The target was Group-specific protein: MNFYIASGFQNKHLVRSVANELKHAGWHHTYDWTKNERAANEEQLREIGQAEQNAVKEADVFLLILDGGNGSHTEFGMAIALEKTIYVYHAGNPLQTTFYHLPEINIFEGDVAEFASYVINHVK

The starting antibody Fv, with its heavy (HC) and light (LC) chains each numbered sequentially, was: VH: QVQLVQSGAEVKKPGESVKVSCKASGYLLAAHLTHWVRQAPGQGLEWMGWINLLEDEIQYNEKFKGRVTITADKSTSTAYMELSSLRSEDTAVYYCARLSDDSAYWGQGTTVTVSS VL: DIQMTQSPSSLSASVGDRVTITCKASQNIYDYLAWYQQKPGKAPKLLISSASTLQSGVPSRFSGSGSGTDFTLTISSLQPEDFATYFCQQNWDFPLTFGQGTKVEIK

Predicted structure:
Amino acid sequence: MNFYIASGFQNKHLVRSVANELKHAGWHHTYDWTKNERAANEEQLREIGQAEQNAVKEADVFLLILDGGNGSHTEFGMAIALEKTIYVYHAGNPLQTTFYHLPEINIFEGDVAEFASYVINHVK
Amino acid sequence: QVQLVQSGAEVKKPGESVKVSCKASGYLLAAHLTHWVRQAPGQGLEWMGWINLLEDEIQYNEKFKGRVTITADKSTSTAYMELSSLRSEDTAVYYCARLSDDSAYWGQGTTVTVSS
Amino acid sequence: DIQMTQSPSSLSASVGDRVTITCKASQNIYDYLAWYQQKPGKAPKLLISSASTLQSGVPSRFSGSGSGTDFTLTISSLQPEDFATYFCQQNWDFPLTFGQGTKVEIK
């Protein structure tokens, strides 16, 4: 399984923890944006944006760890349009957009430490 | 040629506020997290927070919540940190920094002295 | 918050000595650990990232090792310019936290 995780940067440790569990299960992390090192100019920003777009396209499973920012919601929209398998971790913050309420969106409200195993057990 | 240049030293009285500036050059300020870190005399480093202009996100160390405000101006490539309700224990060198897992760029530091 | 505990808090050494500084994290931080050098009146200088990756321009006498909770900075042959304070920093989670520092002094 190829996977991509979207979230806000304040959640970088959660992203890394979930990614490590999925990689332990043999899944492939398509792009690790938590390494935030690359842009000196607008051309390099475009390259990062293209890499993120491609990583979402290559993913079998799209994970969203709320709360996210503008980029993660943009990627969530791409994942919906591409008909990806989507899992959302929700810690009780209000769901602000109608798109979270689509029936194909799998929302998990449990302990964040259980999110990766929940995803693994529900995806084949 | 990444460079972070901070505003000059400040002397303040308890209860006042201080605003430190940090001008970035050699990179797009908006494309990276800008961190603020302070160091009291003879002490270790203490992380205060970061701003992410690309995502319109800010995170503060809870220790300073309510007293620290981090902002930035994309047009001038300048980040700011304002610390309010100053106390004598806020006497420190304040640094802005661009930090990642495998690189670090630091401003020269701004000495803030709080004395009555 | 992740606590970073350095040992020793200070040490005295001679030029040519092998120096070892340890850093312990209060929880698993994998290899998300950096080492900094700081001289008086200067900003910290990054020496090692990801526990063991030497930064460009840093002399090869510096090395880092460890993972999980226990990390070590080694200076294989101390030089006069190495007398400074050394800090570890975890980069696993926010708030970013630093060890209290180890001052390396002459003698």
């Amino acid at each position: 399984m190829n996977f991509y995780i979207a979230s806000g940067f304040q959640n970088k440790h959660l992203v890394r923890s979930v990614a490590n569990e999925l990689k332990h299960a043999g899944w492939h992390h398509t792009y690790d944006w938590t390494k935030n090192e690359r842009a000196a100019n607008e051309e390099q920003l475009r390259e990062i944006g293209q890499a993120e777009q491609n990583a979402v396209k290559e993913a079998d499973v799209f994970l969203l760890i709320l709360d996210g920012g503008n980029g993660s919601h943009t990627e969530f929209g791409m994942a919906i349009a591409l008909e990806k398998t989507i899992y959302v971790y929700h810690a009780g913050n209000p769901l602000q957009t109608t798109f979270y309420h689509l029936p194909e969106i799998n929302i998990f409200e449990g302990d964040v430490a259980e999110f990766a195993s929940y995803v693994i057990n529900h995806v084949k | 040629q990444v460079q972070l240049v901070q505003s000059g030293a400040e002397v303040k009285k308890p209860g006042e506020s201080v605003k430190v500036s940090c001008k970035a050059s050699g990179y797009l300020l908006a494309a990276h997290l800008t961190h603020w870190v302070r160091q009291a005399p003879g002490q270790g480093l203490e992380w205060m927070g970061w701003i992410n202009l690309l995502e319109d996100e800010i995170q503060y160390n809870e220790k300073f919540k309510g007293r620290v405000t981090i902002t930035a101006d994309k047009s001038t490539s300048t980040a700011y940190m304002e610390l309010s309700s100053l106390r004598s224990e806020d006497t420190a060198v304040y640094y802005c920094a661009r930090l990642s897992d495998d690189s670090a760029y630091w401003g020269q530091g701004t000495t803030v002295t709080v004395s009555s | 918050d992740i606590q970073m505990t350095q040992s020793p808090s200070s040490l005295s050494a001679s030029v040519g000595d092998r120096v070892t500084i340890t850093c312990k994290a209060s929880q698993n931080i994998y290899d998300y650990l950096a080492w900094y050098q700081q001289k008086p009146g200067k900003a910290p200088k990054l020496l090692i990232s990801s526990a063991s990756t030497l930064q460009s321009g840093v002399p090869s006498r510096f090395s880092g090792s460890g993972s999980g909770t226990d990390f070590t900075l080694t200076i294989s042959s101390l030089q006069p310019e190495d007398f400074a304070t050394y800090f570890c920093q975890q980069n696993w989670d926010f708030p970013l936290t630093f060890g209290q520092g180890t001052k390396v002094e002459i003698k």

All structures and binding changes here came from a computational model assessing predicted interfaces, and none was measured.

The first step, HC A31H/L33K, was predicted to impair binding severely. HC A31 had rested against target L45, and HC L33 against target F9. The variant could not be placed reliably on the target, so its contacts were unknown. Bringing a bulkier polar ring and a positive charge to these hydrophobic spots may have been the problem. Neither change was kept.

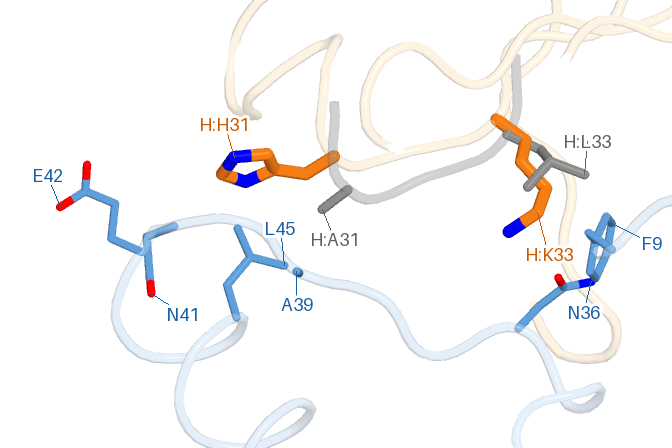
HC A31H/L33K near target F9, A39 and L45, with old side chains in gray, new ones in orange and target residues in blue. The close-ups each come from a single predicted structure, whose polar contacts are dashed; only those that persist from model to model count as bonds in the text.

Next, LC Y30R/F94Y sharply lowered predicted affinity. LC Y30 had only grazed target N20, while LC F94 had nestled against target F9, Q10 and K12. Again, no trustworthy complex emerged. Tyrosine's extra hydroxyl might have fitted poorly at LC 94, but the new arginine could also have been responsible. The starting sequence remained the working design.

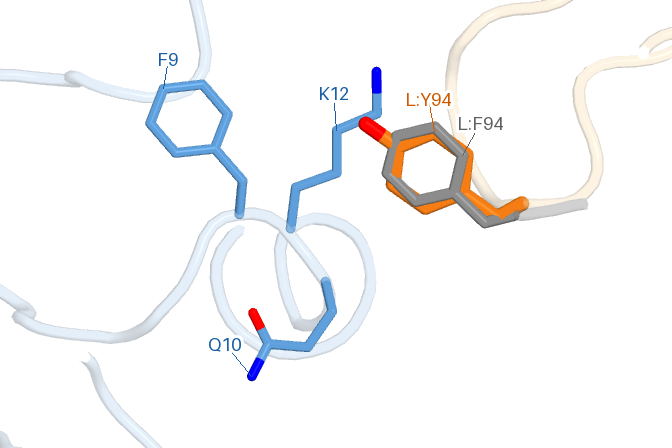
LC F94Y beside target F9, Q10 and K12.

The model rated HC Y27D/A31G/N52Y as affinity-enhancing. HC D27 settled against target A40 and HC Y52 against target F9, where the old residues had made only glancing contact. HC G31 traded alanine's contact with target L45 for a backbone-to-backbone hydrogen bond with target A39. Elsewhere, HC E57 lost its hydrogen bond to the target G69 backbone, and LC F94 drew away from target F9.

Glycine's flexibility may have let the backbones meet, and an aromatic ring is a natural partner for phenylalanine, though no change was tested alone. All three entered the working design.

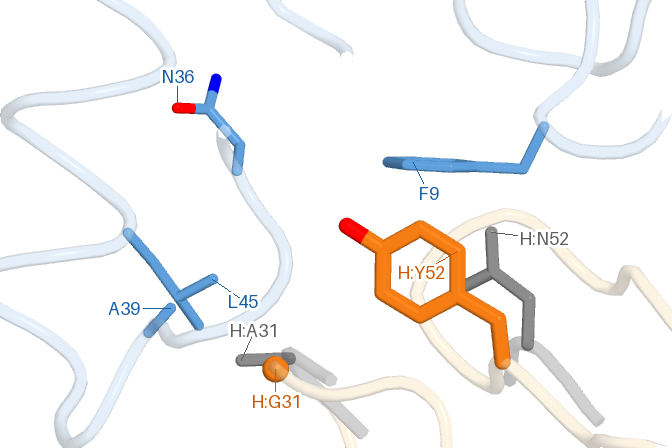
HC A31G/N52Y with target F9, N36, A39 and L45.

Per the model, HC H32Q with LC N91G probably did not alter affinity. Glutamine kept histidine's contact with target R38 but lost its packing and hydrogen bond at target A39. LC G91 gave up a side-chain hydrogen bond to target K12 while keeping the backbone bonds to target K12 and R16, which need no binder side chain. The lost contacts seemed dispensable, and the working design stayed as it was.

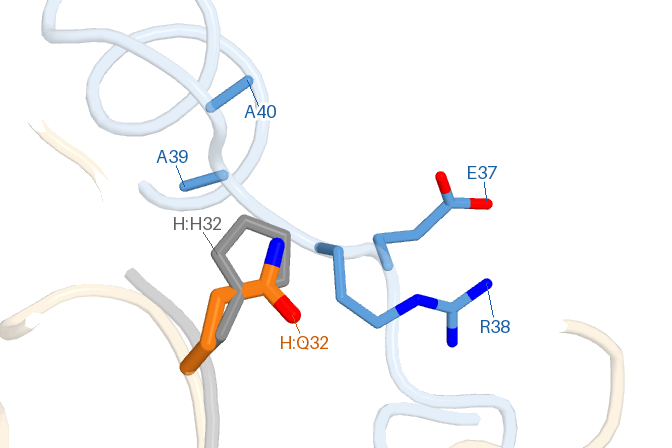
HC H32Q alongside target E37, R38, A39 and A40.

As for HC W50F/Y52E, the variant was expected to bind more loosely. HC W50 had lain against target F9 and Q10, which the smaller phenylalanine scarcely reached. HC E52 still met target F9, and HC E57 joined it there. This suggested that acidic side chains were a poor replacement for broad aromatic cover around that hydrophobic ring. The pair was dropped.

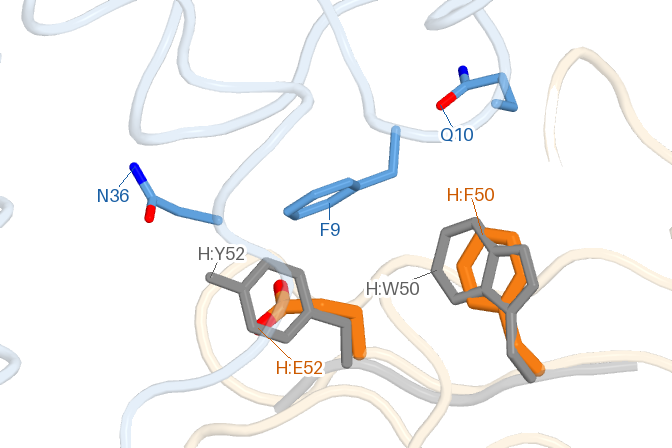
HC W50F/Y52E near target F9, Q10 and N36.

Model output for HC L28I/H32Q showed essentially unaltered binding. Isoleucine kept leucine's contacts with target A40, N41 and L45, lost target E42, and shifted its backbone hydrogen bond from target A40 to A39. HC Q32 again held target R38 and released target A39. This stretch of the target apparently tolerated some rearrangement, but neither change was adopted here.

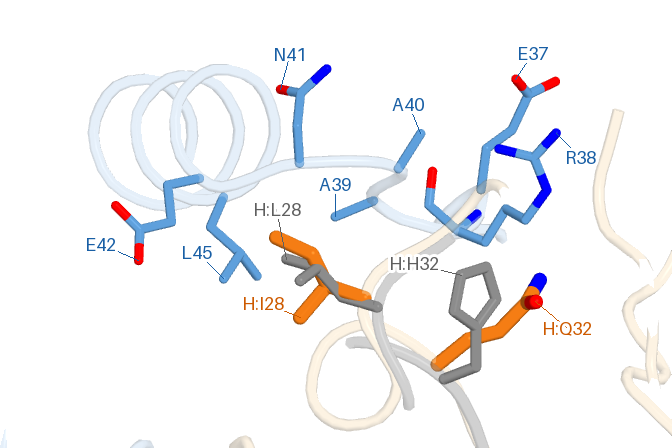
HC L28I/H32Q along target E37 through E42 and L45.

Making HC D27E/D102E left predicted affinity about the same. The longer HC E27 reached target R38 for a salt bridge while staying against target A40. HC D102 had only brushed target R38, and its replacement found no lasting partner. Salt bridges often gain little because both charges must shed water to pair, which might have applied here. The working design was unchanged.

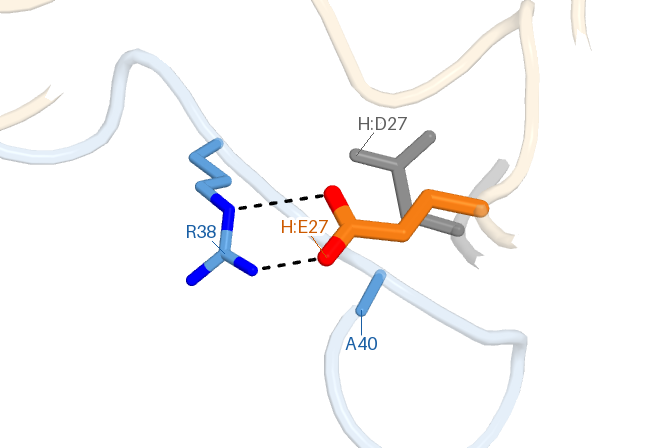
HC D27E with target R38 and A40.

HC D27S/L99P was computed to be affinity-reducing. Serine only skimmed target A40 and N41, whereas aspartate had sat firmly against A40. Proline lost leucine's faint contact with target E37. LC Y30 gained contact with target N20, but HC L28 lost its backbone bond to target A40 and its contact with target E42, and HC Q59 left target Q10. Either the smaller serine or proline's constrained backbone could have unsettled the loops, and both were discarded.

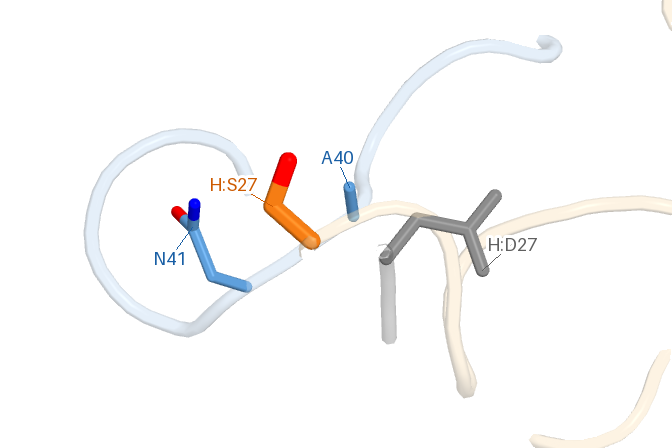
HC D27S beside target A40 and N41.

According to the model, HC D27Y with LC D93M probably made little difference to affinity. Tyrosine met target A40 as aspartate had, and methionine stayed against target H13 without the old hydrogen bond. HC H32 gained a hydrogen bond to the target R38 backbone, while target E37 picked up a salt bridge from HC R98 and a hydrogen bond from HC S100. Meanwhile, HC L28 left target E42 and LC N91 lost its side-chain bond to target K12. Gains and losses may have cancelled, and the pair was set aside.

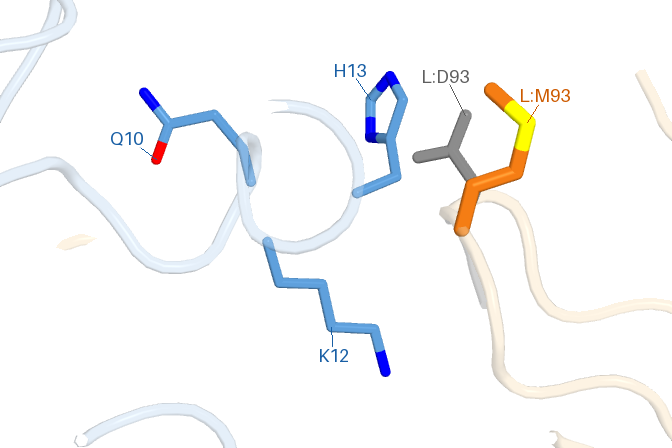
LC D93M near target Q10, K12 and H13.

With HC L28I and LC D93S, the antibody was predicted to bind more tightly. Isoleucine reproduced leucine's backbone bond to target A40 and its packing with target A40, N41, E42 and L45. Serine stayed against target H13 but lacked aspartate's hydrogen bond. LC F94 regained target F9, and LC N91 lost its side-chain bond to target K12.

These contacts did not clearly explain the gain. The earlier neutral result for HC L28I/H32Q hinted at a role for the serine without isolating it. Both changes joined the working design.

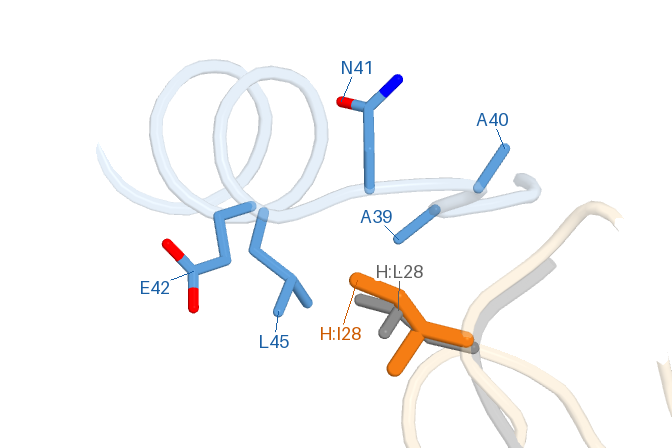
HC L28I among target A39, A40, N41, E42 and L45.

For HC D27E/D101N, the model returned roughly unaltered binding. HC E27 again added a salt bridge to target R38. The neutral HC N101 lost aspartate's salt bridge to target R16 and only grazed that area. LC N91 recovered its bond to target K12, while HC I28 and Y105 lost contact with target E42 and R38, respectively. One ion pair may have offset the other, or neither mattered much. Neither change went forward.

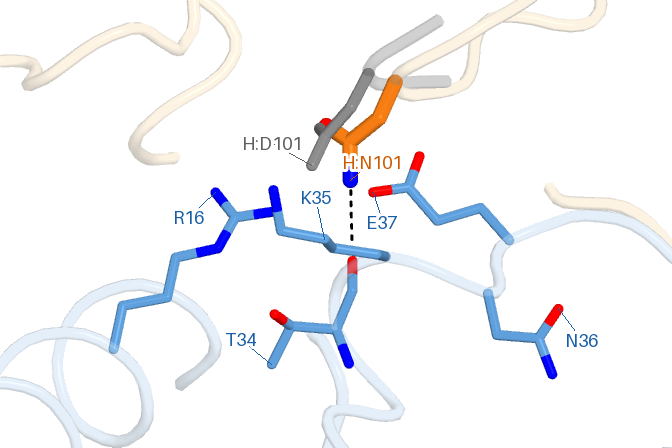
HC D101N with target R16, T34, K35 and E37.

Combining HC I28T/W50M with LC S93D cut predicted affinity steeply. Threonine lost isoleucine's backbone bond and broad packing, hardly reaching target A40 and N41. Methionine kept only a trace of tryptophan's contact with target F9 and none with Q10, and HC Y105 left target R38. LC D93 restored the hydrogen bond to target H13. HC E55 and E57 gained bonds to the target backbone at N70 and Q10, with HC E57 also meeting target F9.

The added hydrogen bonds apparently could not make up for the lost hydrophobic packing, although reversing the serine change might also have hurt. The variant was rejected.

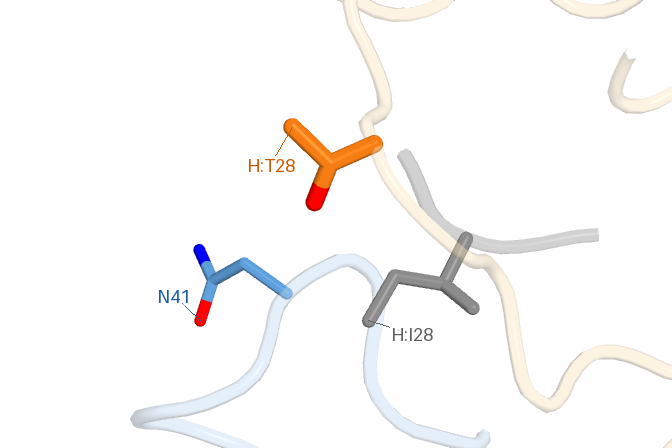
HC I28T near target N41, with the old binder laid onto the new pose.

HC D27Q/H32E came out as affinity-neutral in the prediction. Glutamine kept the contact with target A40 and added a hydrogen bond to target R38. HC E32 stayed against that arginine and formed a salt bridge with it, but surrendered histidine's packing and hydrogen bond at target A39. Once more, offering target R38 an opposite charge brought no evident net benefit, and the working design stood.

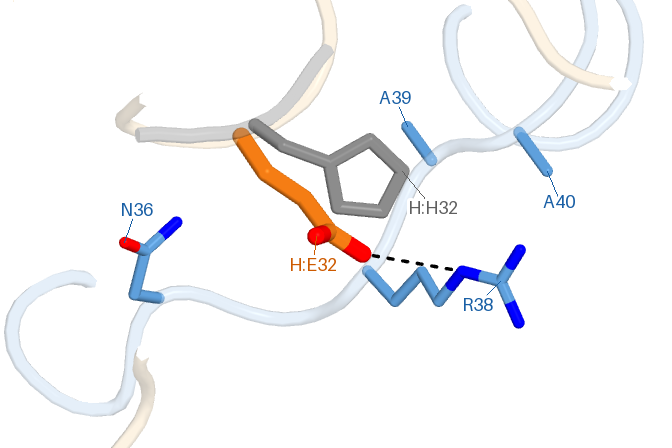
HC H32E beside target N36, R38, A39 and A40.

By the model's estimate, HC D27Y/R98N probably boosted affinity. The restored HC Y27 lay against target R38, whereas aspartate had met target A40. HC R98 had lacked a stable target partner, but asparagine both packed against target R38 and hydrogen-bonded to it. HC S103 bonded to that arginine too, while HC I28 gained a backbone bond to target A39 and lost contact with target E42.

Removing a positive charge plausibly let target R38 settle among aromatic and neutral polar groups. HC D27Y had brought no gain in an earlier pairing, so the benefit may have depended on HC N98 or on the combination. Both were carried into the working design.

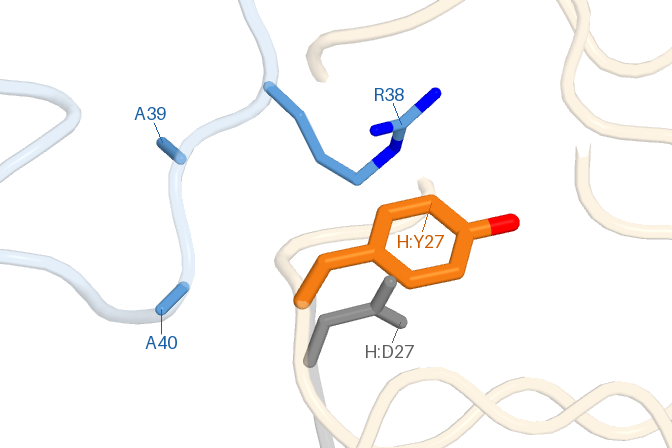
HC D27Y with target R38, A39 and A40.

The output for HC G26T/L33H/S103Q predicted greatly impaired binding. Locally, little differed: HC 26 still grazed target A40, HC 33 still met target F9, and HC 103 still hydrogen-bonded to target R38. The losses fell on neighbors, as HC Y27 left target R38, HC Y52 left target F9, and HC I28 lost its backbone bond to target A39. Replacing a flexible glycine, putting a polar ring beside target F9 or lengthening HC 103 could each have disturbed the fit. None was kept.

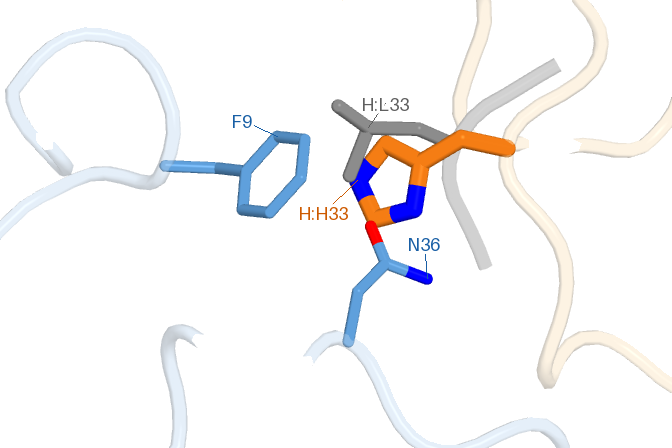
HC L33H near target F9 and N36.

Given HC I28F and LC Y32E, the antibody was expected to bind far more loosely. Phenylalanine moved the backbone bond from target A39 to A40 and touched target A40 and L45 as well as N41. LC E32 replaced tyrosine's packing against target R16 with a salt bridge, and LC N91 regained its bond to target K12. However, HC Y27, S103 and Y105 all lost hold of target R38. The bulky ring may have displaced that target loop, or target R16 may have been better served by an aromatic face. The changes were dropped.

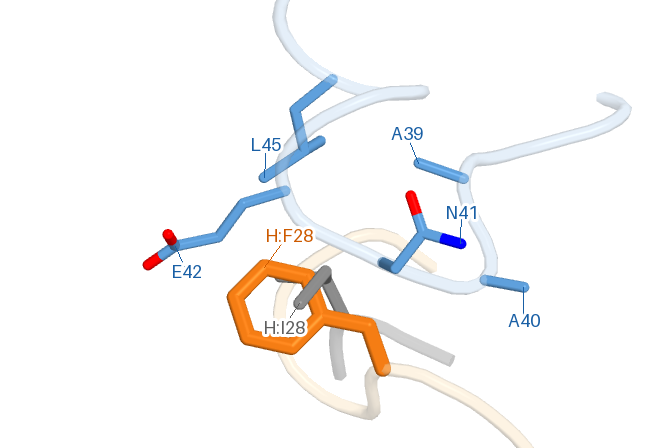
HC I28F among target A39, A40, N41, E42 and L45.

The best design overall carried HC L28I/A31G/N52Y/R98N and LC D93S, with HC 27 back at its original tyrosine. It was predicted to bind far better than the start, through a confidently modelled interface.

Its sequence was: VH: QVQLVQSGAEVKKPGESVKVSCKASGYILAGHLTHWVRQAPGQGLEWMGWIYLLEDEIQYNEKFKGRVTITADKSTSTAYMELSSLRSEDTAVYYCANLSDDSAYWGQGTTVTVSS VL: DIQMTQSPSSLSASVGDRVTITCKASQNIYDYLAWYQQKPGKAPKLLISSASTLQSGVPSRFSGSGSGTDFTLTISSLQPEDFATYFCQQNWSFPLTFGQGTKVEIK

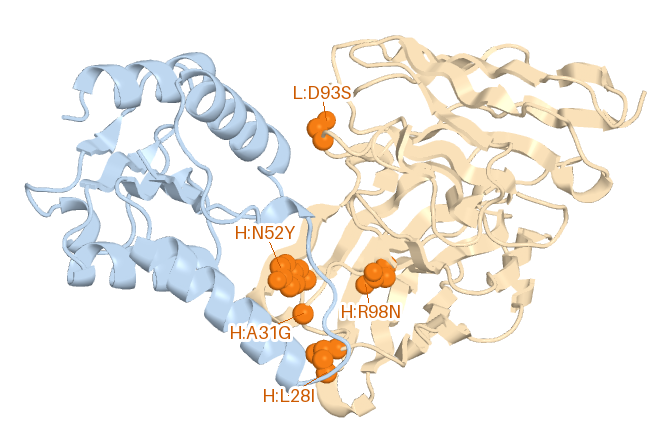
The whole final complex, with the target in pale blue, the binder in pale orange and side chains that differ from the start as orange spheres.

Since every step combined changes, the lessons for single positions remained inferences. Around target F9 and Q10, the predictions favored hydrophobic and aromatic cover from HC L33, W50 and Y52 and LC F94. Around target R38, they favored tyrosines at HC 27 and 105 with compact, neutral hydrogen-bonding partners at HC 98 and 103. The neighboring target stretch from A39 to N41 suited a medium aliphatic residue at HC 28 making a backbone bond, with glycine nearby at HC 31. On the target helix bearing K12, H13 and R16, the preferred design used aromatic LC Y32 and W92, a small LC S93, the backbone of LC 91 and a possibly replaceable salt bridge from HC D101.

The predictions disfavored combinations that shrank HC W50, put polar or charged residues at HC 33, placed threonine or phenylalanine at HC 28, introduced proline at HC 99, or swapped the tyrosines at HC 52 or LC 32 for glutamate. No variant that added a salt bridge improved predicted binding. What the model favored for this target was close packing, backbone hydrogen bonds and a largely neutral, aromatic cradle for its R38.